The target is a ubiquitin-like domain-containing protein from Saccharomycetales: MSEQPKEPKPETEHINIKVTDSSTDVFFKIKKTTQLKKVMDAFCKRTGKDHSALRFLYDGERIRDTDTPASLDIGDNDVIEAHTEQIGGALIY

The starting binder is a nanobody, numbered sequentially along its chain: QVKLEESGGGSVQAGGSLRLSCAASGHISGYYDMGWFRQVPGKEREGVARINRGDGSTWYADSVRDRFTISQDNAKNTVYLQMNSLKLEDTAIYYCTLMSWSKDDVTEADVVWGQGTQVTVSS

The two are predicted to dock like this:
């Protein structure tokens, strides 16, 4: 009797994330341990925007390059918001 | 080219049930999920339920928890959304989706959208 399970891999370690700037939605699959810099860079590449011109928020909190879905407790099907860094308005706030 | 064919929408009184179905046809390669989003006019689309083809794991939005059940028939590339105990706020256009990706650490999903089916819940 031969029992060869498929590679023991945690399919549930990948989650779906939507990244949106309110006009463009991009969906990503990402491991919970992968740095979110990869997602933010991919969104910028897709939308033609400079990463330094955007800030990314999860639940209202700014995401740093070294954050991961695990470190921010981001769940499956959660949303990351991309907002333009405002030069004049940001300086007022 | 993957195509999605939705059915099962309609009108029902609050507390009633509906079952949506979505059949995928065409060449599907790689890893994929199927699921449902819904949209109320004037609001953003929101995810409702999703099922992973490979391991059968499911996800549900909190608003439909314990009332909706997603299931699949892998032999027919079809998913079903059983919607029970329907509420007025479940009224929306329901879109079937298929999301596919590769096995990288992070990948942009390719998303196919159905045409949508109206679900109307009345009192």
């Amino acid at each position: 009797m031969s029992e060869q399970p498929k590679e023991p891999k945690p399919e549930t370690e990948h989650i779906n994330i939507k990244v949106t700037d309110s006009s463009t939605d991009v969906f990503f699959k990402i491991k919970k341990t992968t740095q979110l810099k990869k997602v933010m860079d991919a969104f910028c590449k897709r939308t033609g925007k400079d990463h330094s011109a955007l800030r990314f928020l999860y639940d209202g909190e700014r995401i740093r390059d070294t954050d991961t879905p695990a470190s921010l407790d981001i769940g499956d099907n959660d949303v990351i918001e991309a907002h333009t860094e405002q030069i004049g308005g940001a300086l007022i706030y | 080219q993957v195509k999605l064919e939705e059915s099962g929408g309609g009108s029902v009184q609050a507390g009633g049930s509906l079952r949506l179905s979505c059949a995928a046809s065409g060449h599907i390669s790689g890893y994929y999920d199927m699921g449902w989003f819904r949209q109320v006019p004037g609001k953003e689309r929101e995810g409702v339920a999703r099922i992973n083809r490979g391991d059968g794991s499911t996800w549900y939005a909190d608003s439909v928890r314990d009332r909706f059940t997603i299931s699949q028939d892998n032999a027919k590339n079809t998913v079903y959304l059983q919607m029970n105990s329907l509420k007025l706020e479940d009224t929306a256009i329901y879109y079937c989706t298929l999301m596919s990706w590769s096995k990288d650490d992070v990948t942009e999903a390719d998303v196919v959208w159905g045409q949508g089916t109206q679900v109307t819940v009345s009192s």

Every structure and binding effect described here is computed, and none has been measured.

Q: The binder's W59, in CDR2, rests against target loop residues D76 and N77 and hydrogen-bonds to the D76 backbone. Is W59->S predicted to raise, lower or preserve binding?

A: It is predicted to preserve it, and W59 stays. Serine loses N77 but still touches and hydrogen-bonds to D76, which suggests that a large ring is dispensable here.

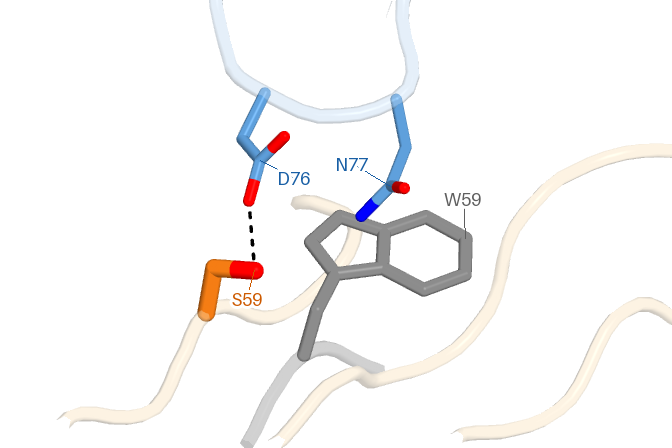
W59->S beside target D76 and N77, with the old side chain in gray, the new one in orange and target residues in blue. Each close-up shows one of several predicted models, with close polar atoms joined by dashes; the discussion ignores those that don't recur across predictions.

Q: In CDR3, the binder's T107 forms a backbone-to-backbone hydrogen bond with K29 on a target strand. Is T107->E an improvement or a regression in predicted binding?

A: A regression, so T107 remains. The variant has no reliable modelled pose, leaving its contacts unknown. A long, charged side chain may be hard to accommodate where the two backbones meet.

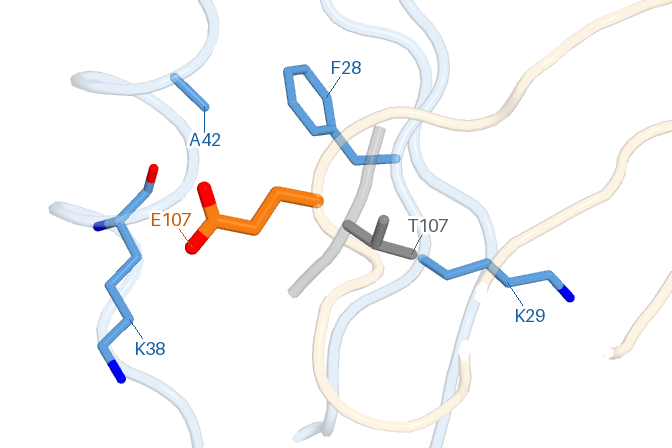
T107->E overlaid on the earlier design's pose, with target F28, K29, K38 and A42.

Q: How does T107->I, at that same backbone link to target K29, compare with the running best?

A: It is predicted to bind about as well and is not adopted. The backbone bond survives with no added contacts. Isoleucine branches close to the backbone as threonine does, which may explain why they behave alike.

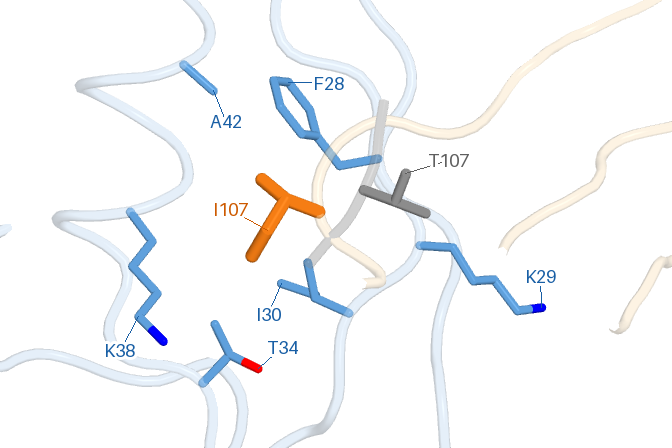
T107->I with target F28, K29, I30, T34, K38 and A42.

Q: The binder's A109, in CDR3, touches target F27 and pairs with its backbone. Should A109->I raise, lower or preserve computed binding?

A: It raises computed binding, and this variant becomes the running best. Isoleucine keeps the backbone bond and now packs against target N16, F27, F28 and K29. The larger hydrocarbon side chain probably covers strand surface that alanine's single methyl group cannot reach.

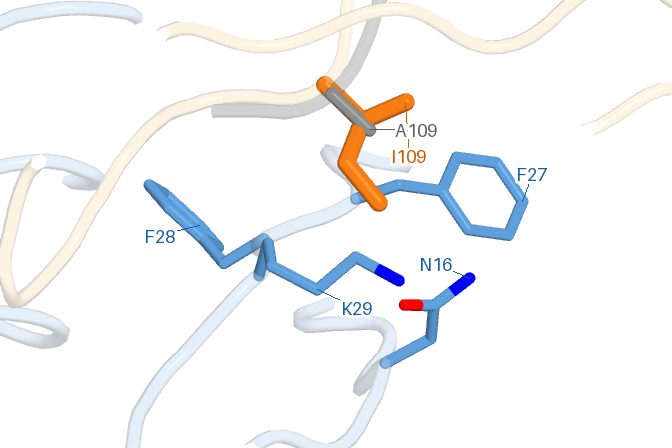
A109->I with target N16, F27, F28 and K29.

Q: With I109 in place, the binder's T107 still bonds to the backbone of target K29. Is T107->S a predicted improvement or regression?

A: An improvement, and S107 is carried forward. Serine makes the same backbone bond, so the contacts do not explain the gain. Shedding a methyl group may let the loop settle more comfortably against the strand.

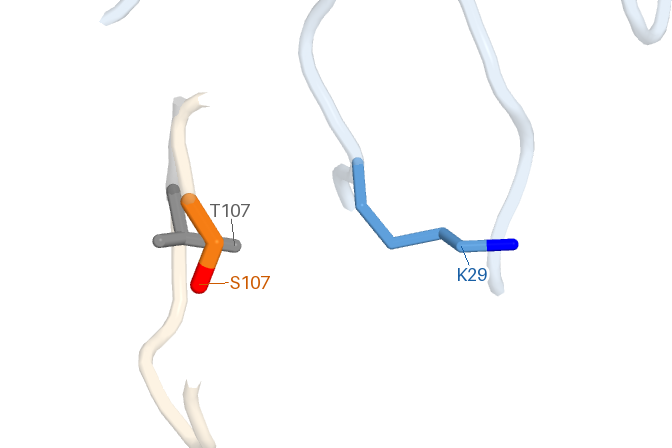
T107->S beside target K29.

Q: The binder's G30, in CDR1, has no lasting contact with the target. How does the G30->S variant compare with the running best?

A: Its predicted binding is much the same, and G30 is kept. Serine also stays clear of the target. The pose shifts and binder D104 gains a backbone hydrogen bond to target H14, without evident benefit.

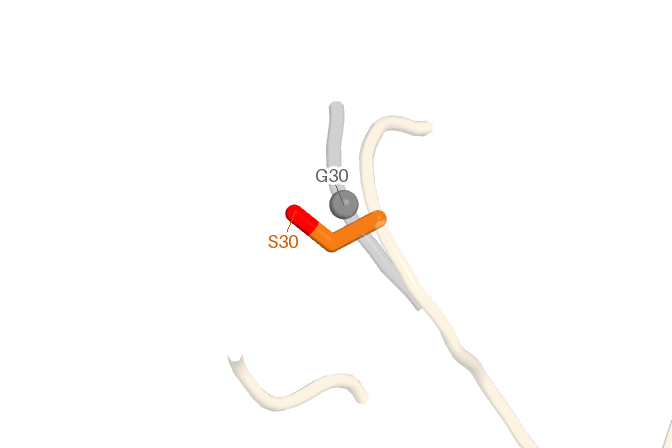
G30->S, with no target residue near enough to be drawn.

Q: The binder's R50, in CDR2, forms a salt bridge with target D76, touches N16 and lies near the like charge of K29. Is R50->S expected to raise, lower or preserve binding?

A: It is expected to lower it sharply, so R50 stays. No dependable pose emerges. Serine has neither arginine's reach nor its charge, and the bridge to D76 is probably worth more than any relief from repulsion by K29.

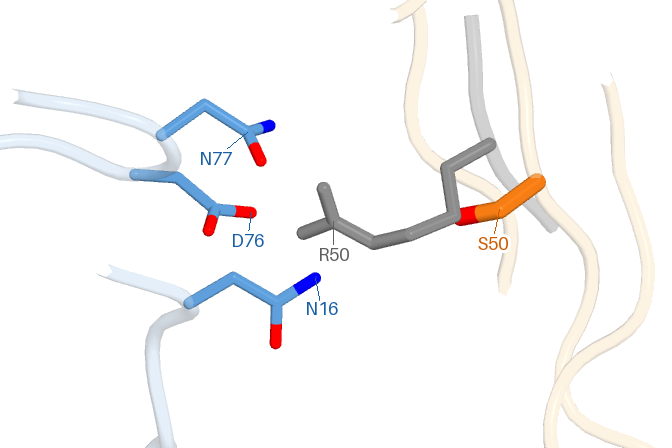
R50->S with target N16, D76 and N77.

Q: The binder's V106, in CDR3, nestles among target F28, I30, T34, K38 and V39, between a strand and a helix. Is V106->Y an improvement or a regression in modelled binding?

A: A regression, and valine is retained. Tyrosine touches the same residues except T34, but the pose moves. Binder D105 loses its salt bridge to target K38, and binder E108 loses contact with target V26. The ring seems too bulky for this largely hydrophobic hollow.

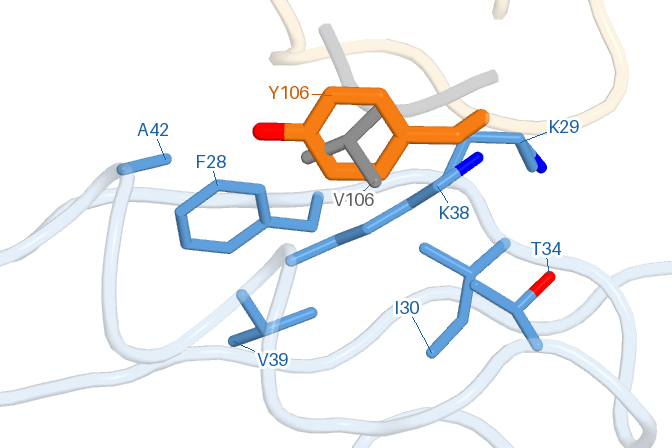
V106->Y with target F28, K29, I30, T34, K38, V39 and A42.

Q: The binder's D105, in CDR3, forms a salt bridge with K38 on the target helix. How does D105->I compare with the running best?

A: It is predicted to bind more weakly and is set aside. Isoleucine lies against K38 but cannot pair with its charge, and nonpolar contact appears to be a poor substitute.

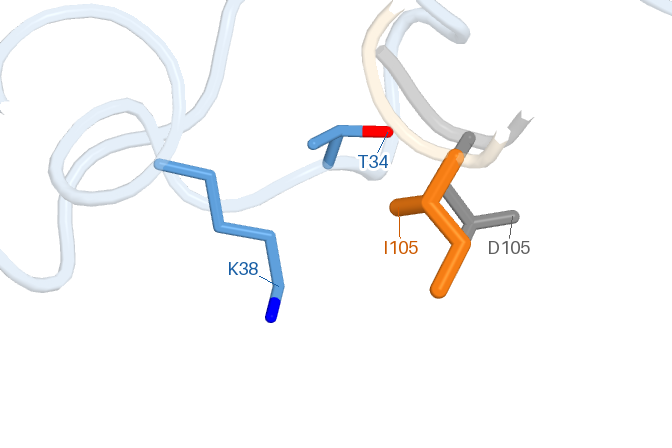
D105->I with target T34 and K38.

Q: The binder's S107 holds the backbone bond to target K29. Is S107->Q predicted to raise, lower or preserve binding?

A: The prediction is that it lowers it, so serine stays. The backbone bond persists, but the pose shifts and the bridge from binder D105 to target K38 disappears. The longer side chain may unsettle the neighbouring part of CDR3.

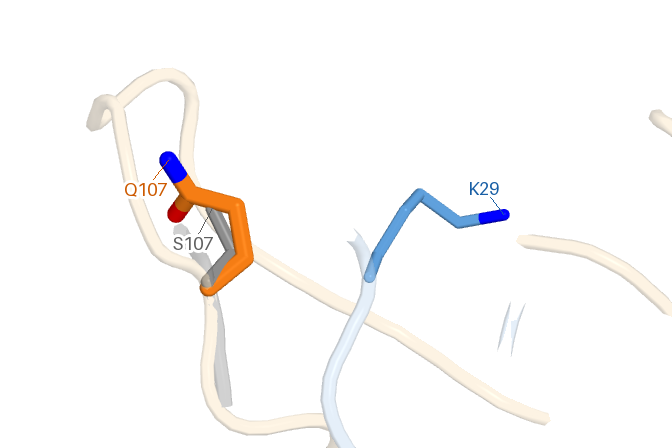
S107->Q beside target K29.

Q: The binder's W101, in CDR3, leans on target K29. In computed binding, is W101->Y an improvement or a regression?

A: An improvement, and Y101 joins I109 and S107 in the running best. Tyrosine leans on K29 too, so the contacts offer no clear reason. Either ring can lie along a lysine side chain, and the smaller, more polar one may simply fit better.

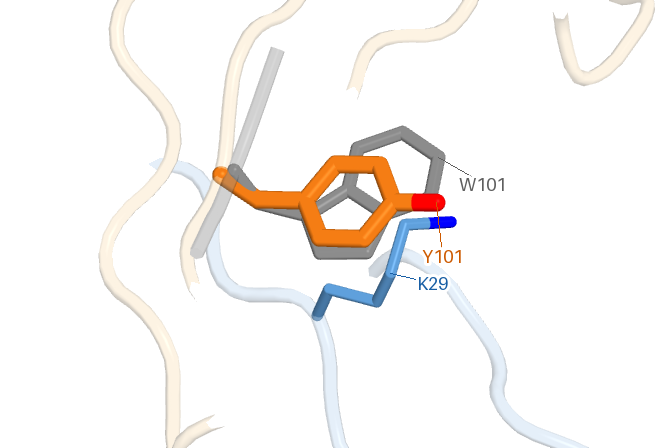
W101->Y beside target K29.

Q: How does R50->H compare with the running best, in which the binder's arginine bridges to target D76, touches N16 and sits near K29?

A: Predicted binding is far weaker, and the swap is dropped. Histidine hydrogen-bonds to D76, but the salt bridge and the N16 contact are gone. Like serine, it is shorter and largely uncharged, which points to a need for length and positive charge here.

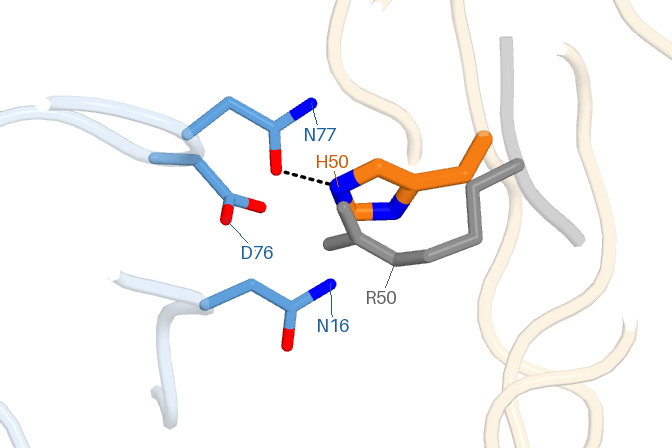
R50->H with target N16, D76 and N77.

Q: The binder's V111, in CDR3, is one of several residues against the ring of target F27. Is V111->M expected to raise, lower or preserve binding?

A: It is expected to preserve it, and V111 remains. Methionine touches F27, while binder M99 no longer does. One nonpolar contact may just be replacing another.

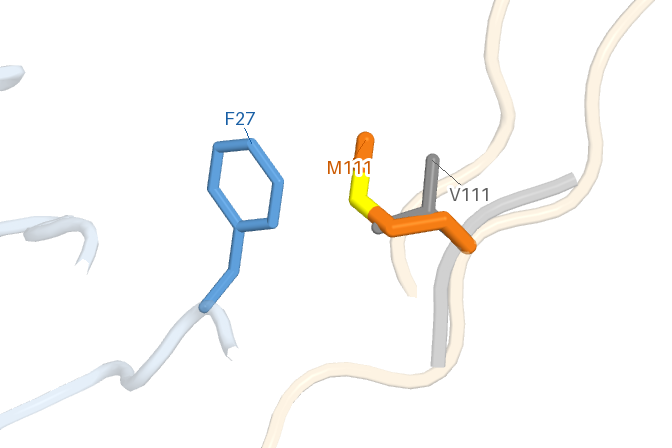
V111->M beside target F27.

Q: In the running best, the binder's V106 sits against target F28, I30, K38 and V39. Is V106->H a predicted improvement or regression?

A: A large regression, so V106 stays. The binder adopts a different pose, with histidine against target H14 and K29 and hydrogen-bonded to the K29 backbone. A polar ring is probably a poor match for the hollow, and together with tyrosine it suggests that a compact aliphatic group suits this site.

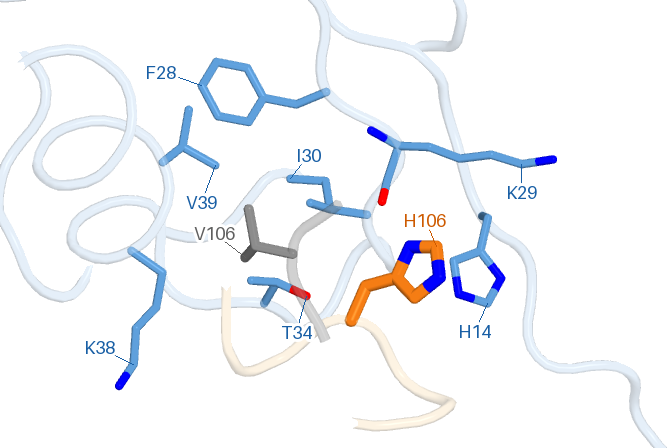
V106->H with target H14, F28, K29, I30, T34, K38 and V39.

Q: How does V111->I, which changes the binder's valine against target F27, compare with the running best?

A: The two are on par in predicted binding, and valine is kept. As with methionine, position 111 still touches F27 and binder M99 loses that contact. Extra bulk here seems only to redistribute the packing around the ring.

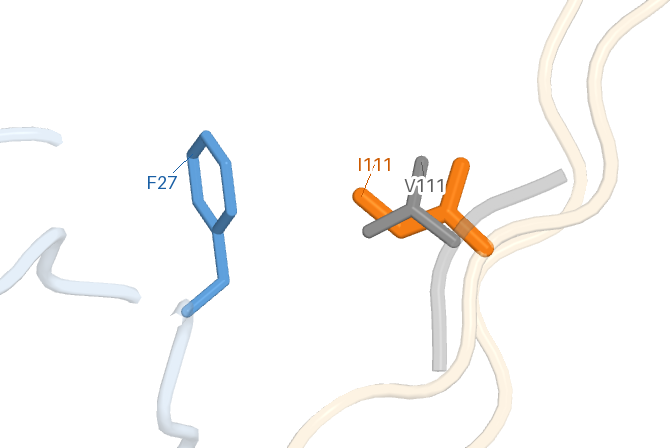
V111->I beside target F27.

Q: The binder's S107 meets target K29 through its backbone. Should S107->K raise, lower or preserve modelled binding?

A: It lowers modelled binding greatly and is not taken up. Lysine keeps the backbone bond, packs against K29 and hydrogen-bonds to target H14, but binder V106 loses touch with target I30. A positive charge beside K29 and looser seating of V106 may both contribute.

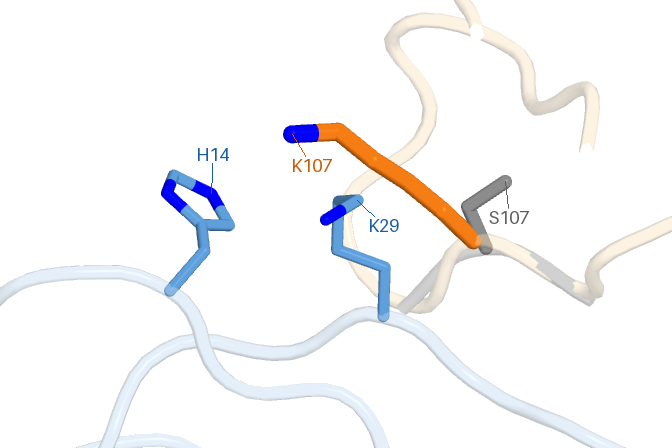
S107->K with target H14 and K29.

Q: The binder's D33, in CDR1, forms a salt bridge with target K29. Is D33->N an improvement or a regression in predicted binding?

A: A severe regression, and D33 is retained. Asparagine only grazes target N16, and binder R50 is no longer close to K29. Because asparagine is nearly the same size as aspartate, the missing negative charge is the likely cause.

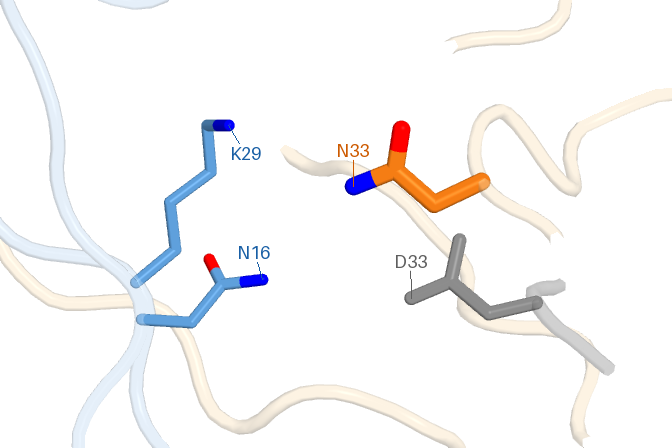
D33->N with target N16 and K29.

Q: How does S107->M, at the binder's backbone link to target K29, compare with the running best?

A: It is predicted to bind less tightly, so S107 stays. Methionine keeps the backbone bond and adds packing against target H14 and K29, so lost contacts do not account for the drop. Glutamate, glutamine, lysine and methionine all fare poorly here, which suggests that length is a drawback whatever the charge.

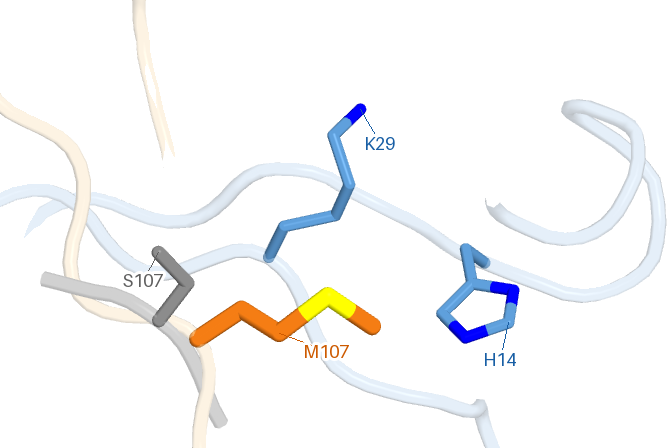
S107->M with target H14 and K29.

Q: With Y101 now present, the binder's D105 touches target T34 and bridges to K38. Is D105->I predicted to raise, lower or preserve binding in this background?

A: It again lowers predicted binding, and D105 stays. Isoleucine merely brushes target K29, I30, T34 and K38. The same result in two backgrounds supports the inference that the charge pair matters.

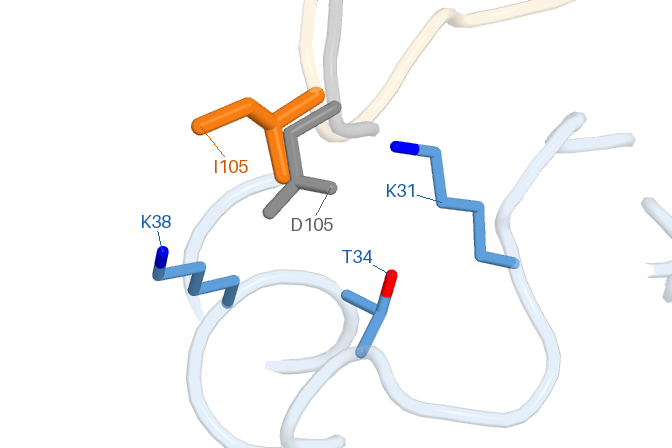
D105->I with target K31, T34 and K38.

The best design overall carries W101->Y + T107->S + A109->I. It has a confidently modelled interface and is predicted to bind far better than the starting nanobody.

Its sequence is: QVKLEESGGGSVQAGGSLRLSCAASGHISGYYDMGWFRQVPGKEREGVARINRGDGSTWYADSVRDRFTISQDNAKNTVYLQMNSLKLEDTAIYYCTLMSYSKDDVSEIDVVWGQGTQVTVSS

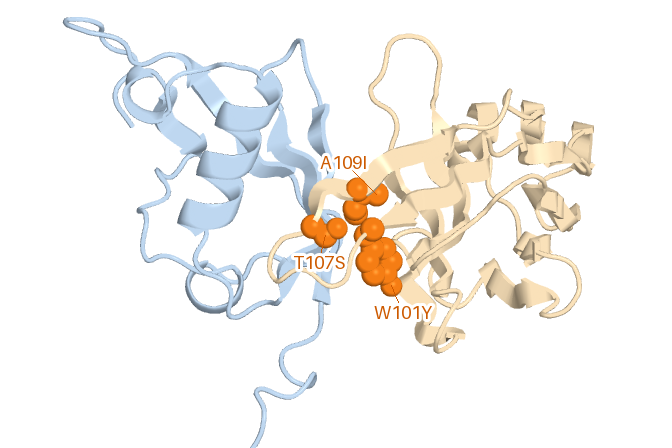
The final complex, with the target in pale blue, the binder in pale orange and the side chains that differ from the start as orange spheres.

The predictions favor a binder whose CDR3 runs along the target's strand, with positions 107 and 109 bonded to the backbones of target K29 and F27. Small serine does best of the residues tried at 107, while isoleucine at 109 covers more of the strand than alanine. Compact valine suits position 106, against target F28, I30, K38 and V39, and tyrosine is preferred to tryptophan at 101, beside target K29.

They also favor keeping three charge pairs: binder D33 with target K29, binder R50 with target D76, and binder D105 with target K38. The final model also pairs binder E108 with target R46 and binder E44 with target K18, and sets binder F37 and M99 against target F27, but these positions are untested. Binder positions 30, 59 and 111 tolerate the swaps tried, without gain.

The changes that the predictions disfavor are removing the charge at binder position 33, 50 or 105, placing a ring at 106, and placing a long side chain at 107, even one that adds contacts.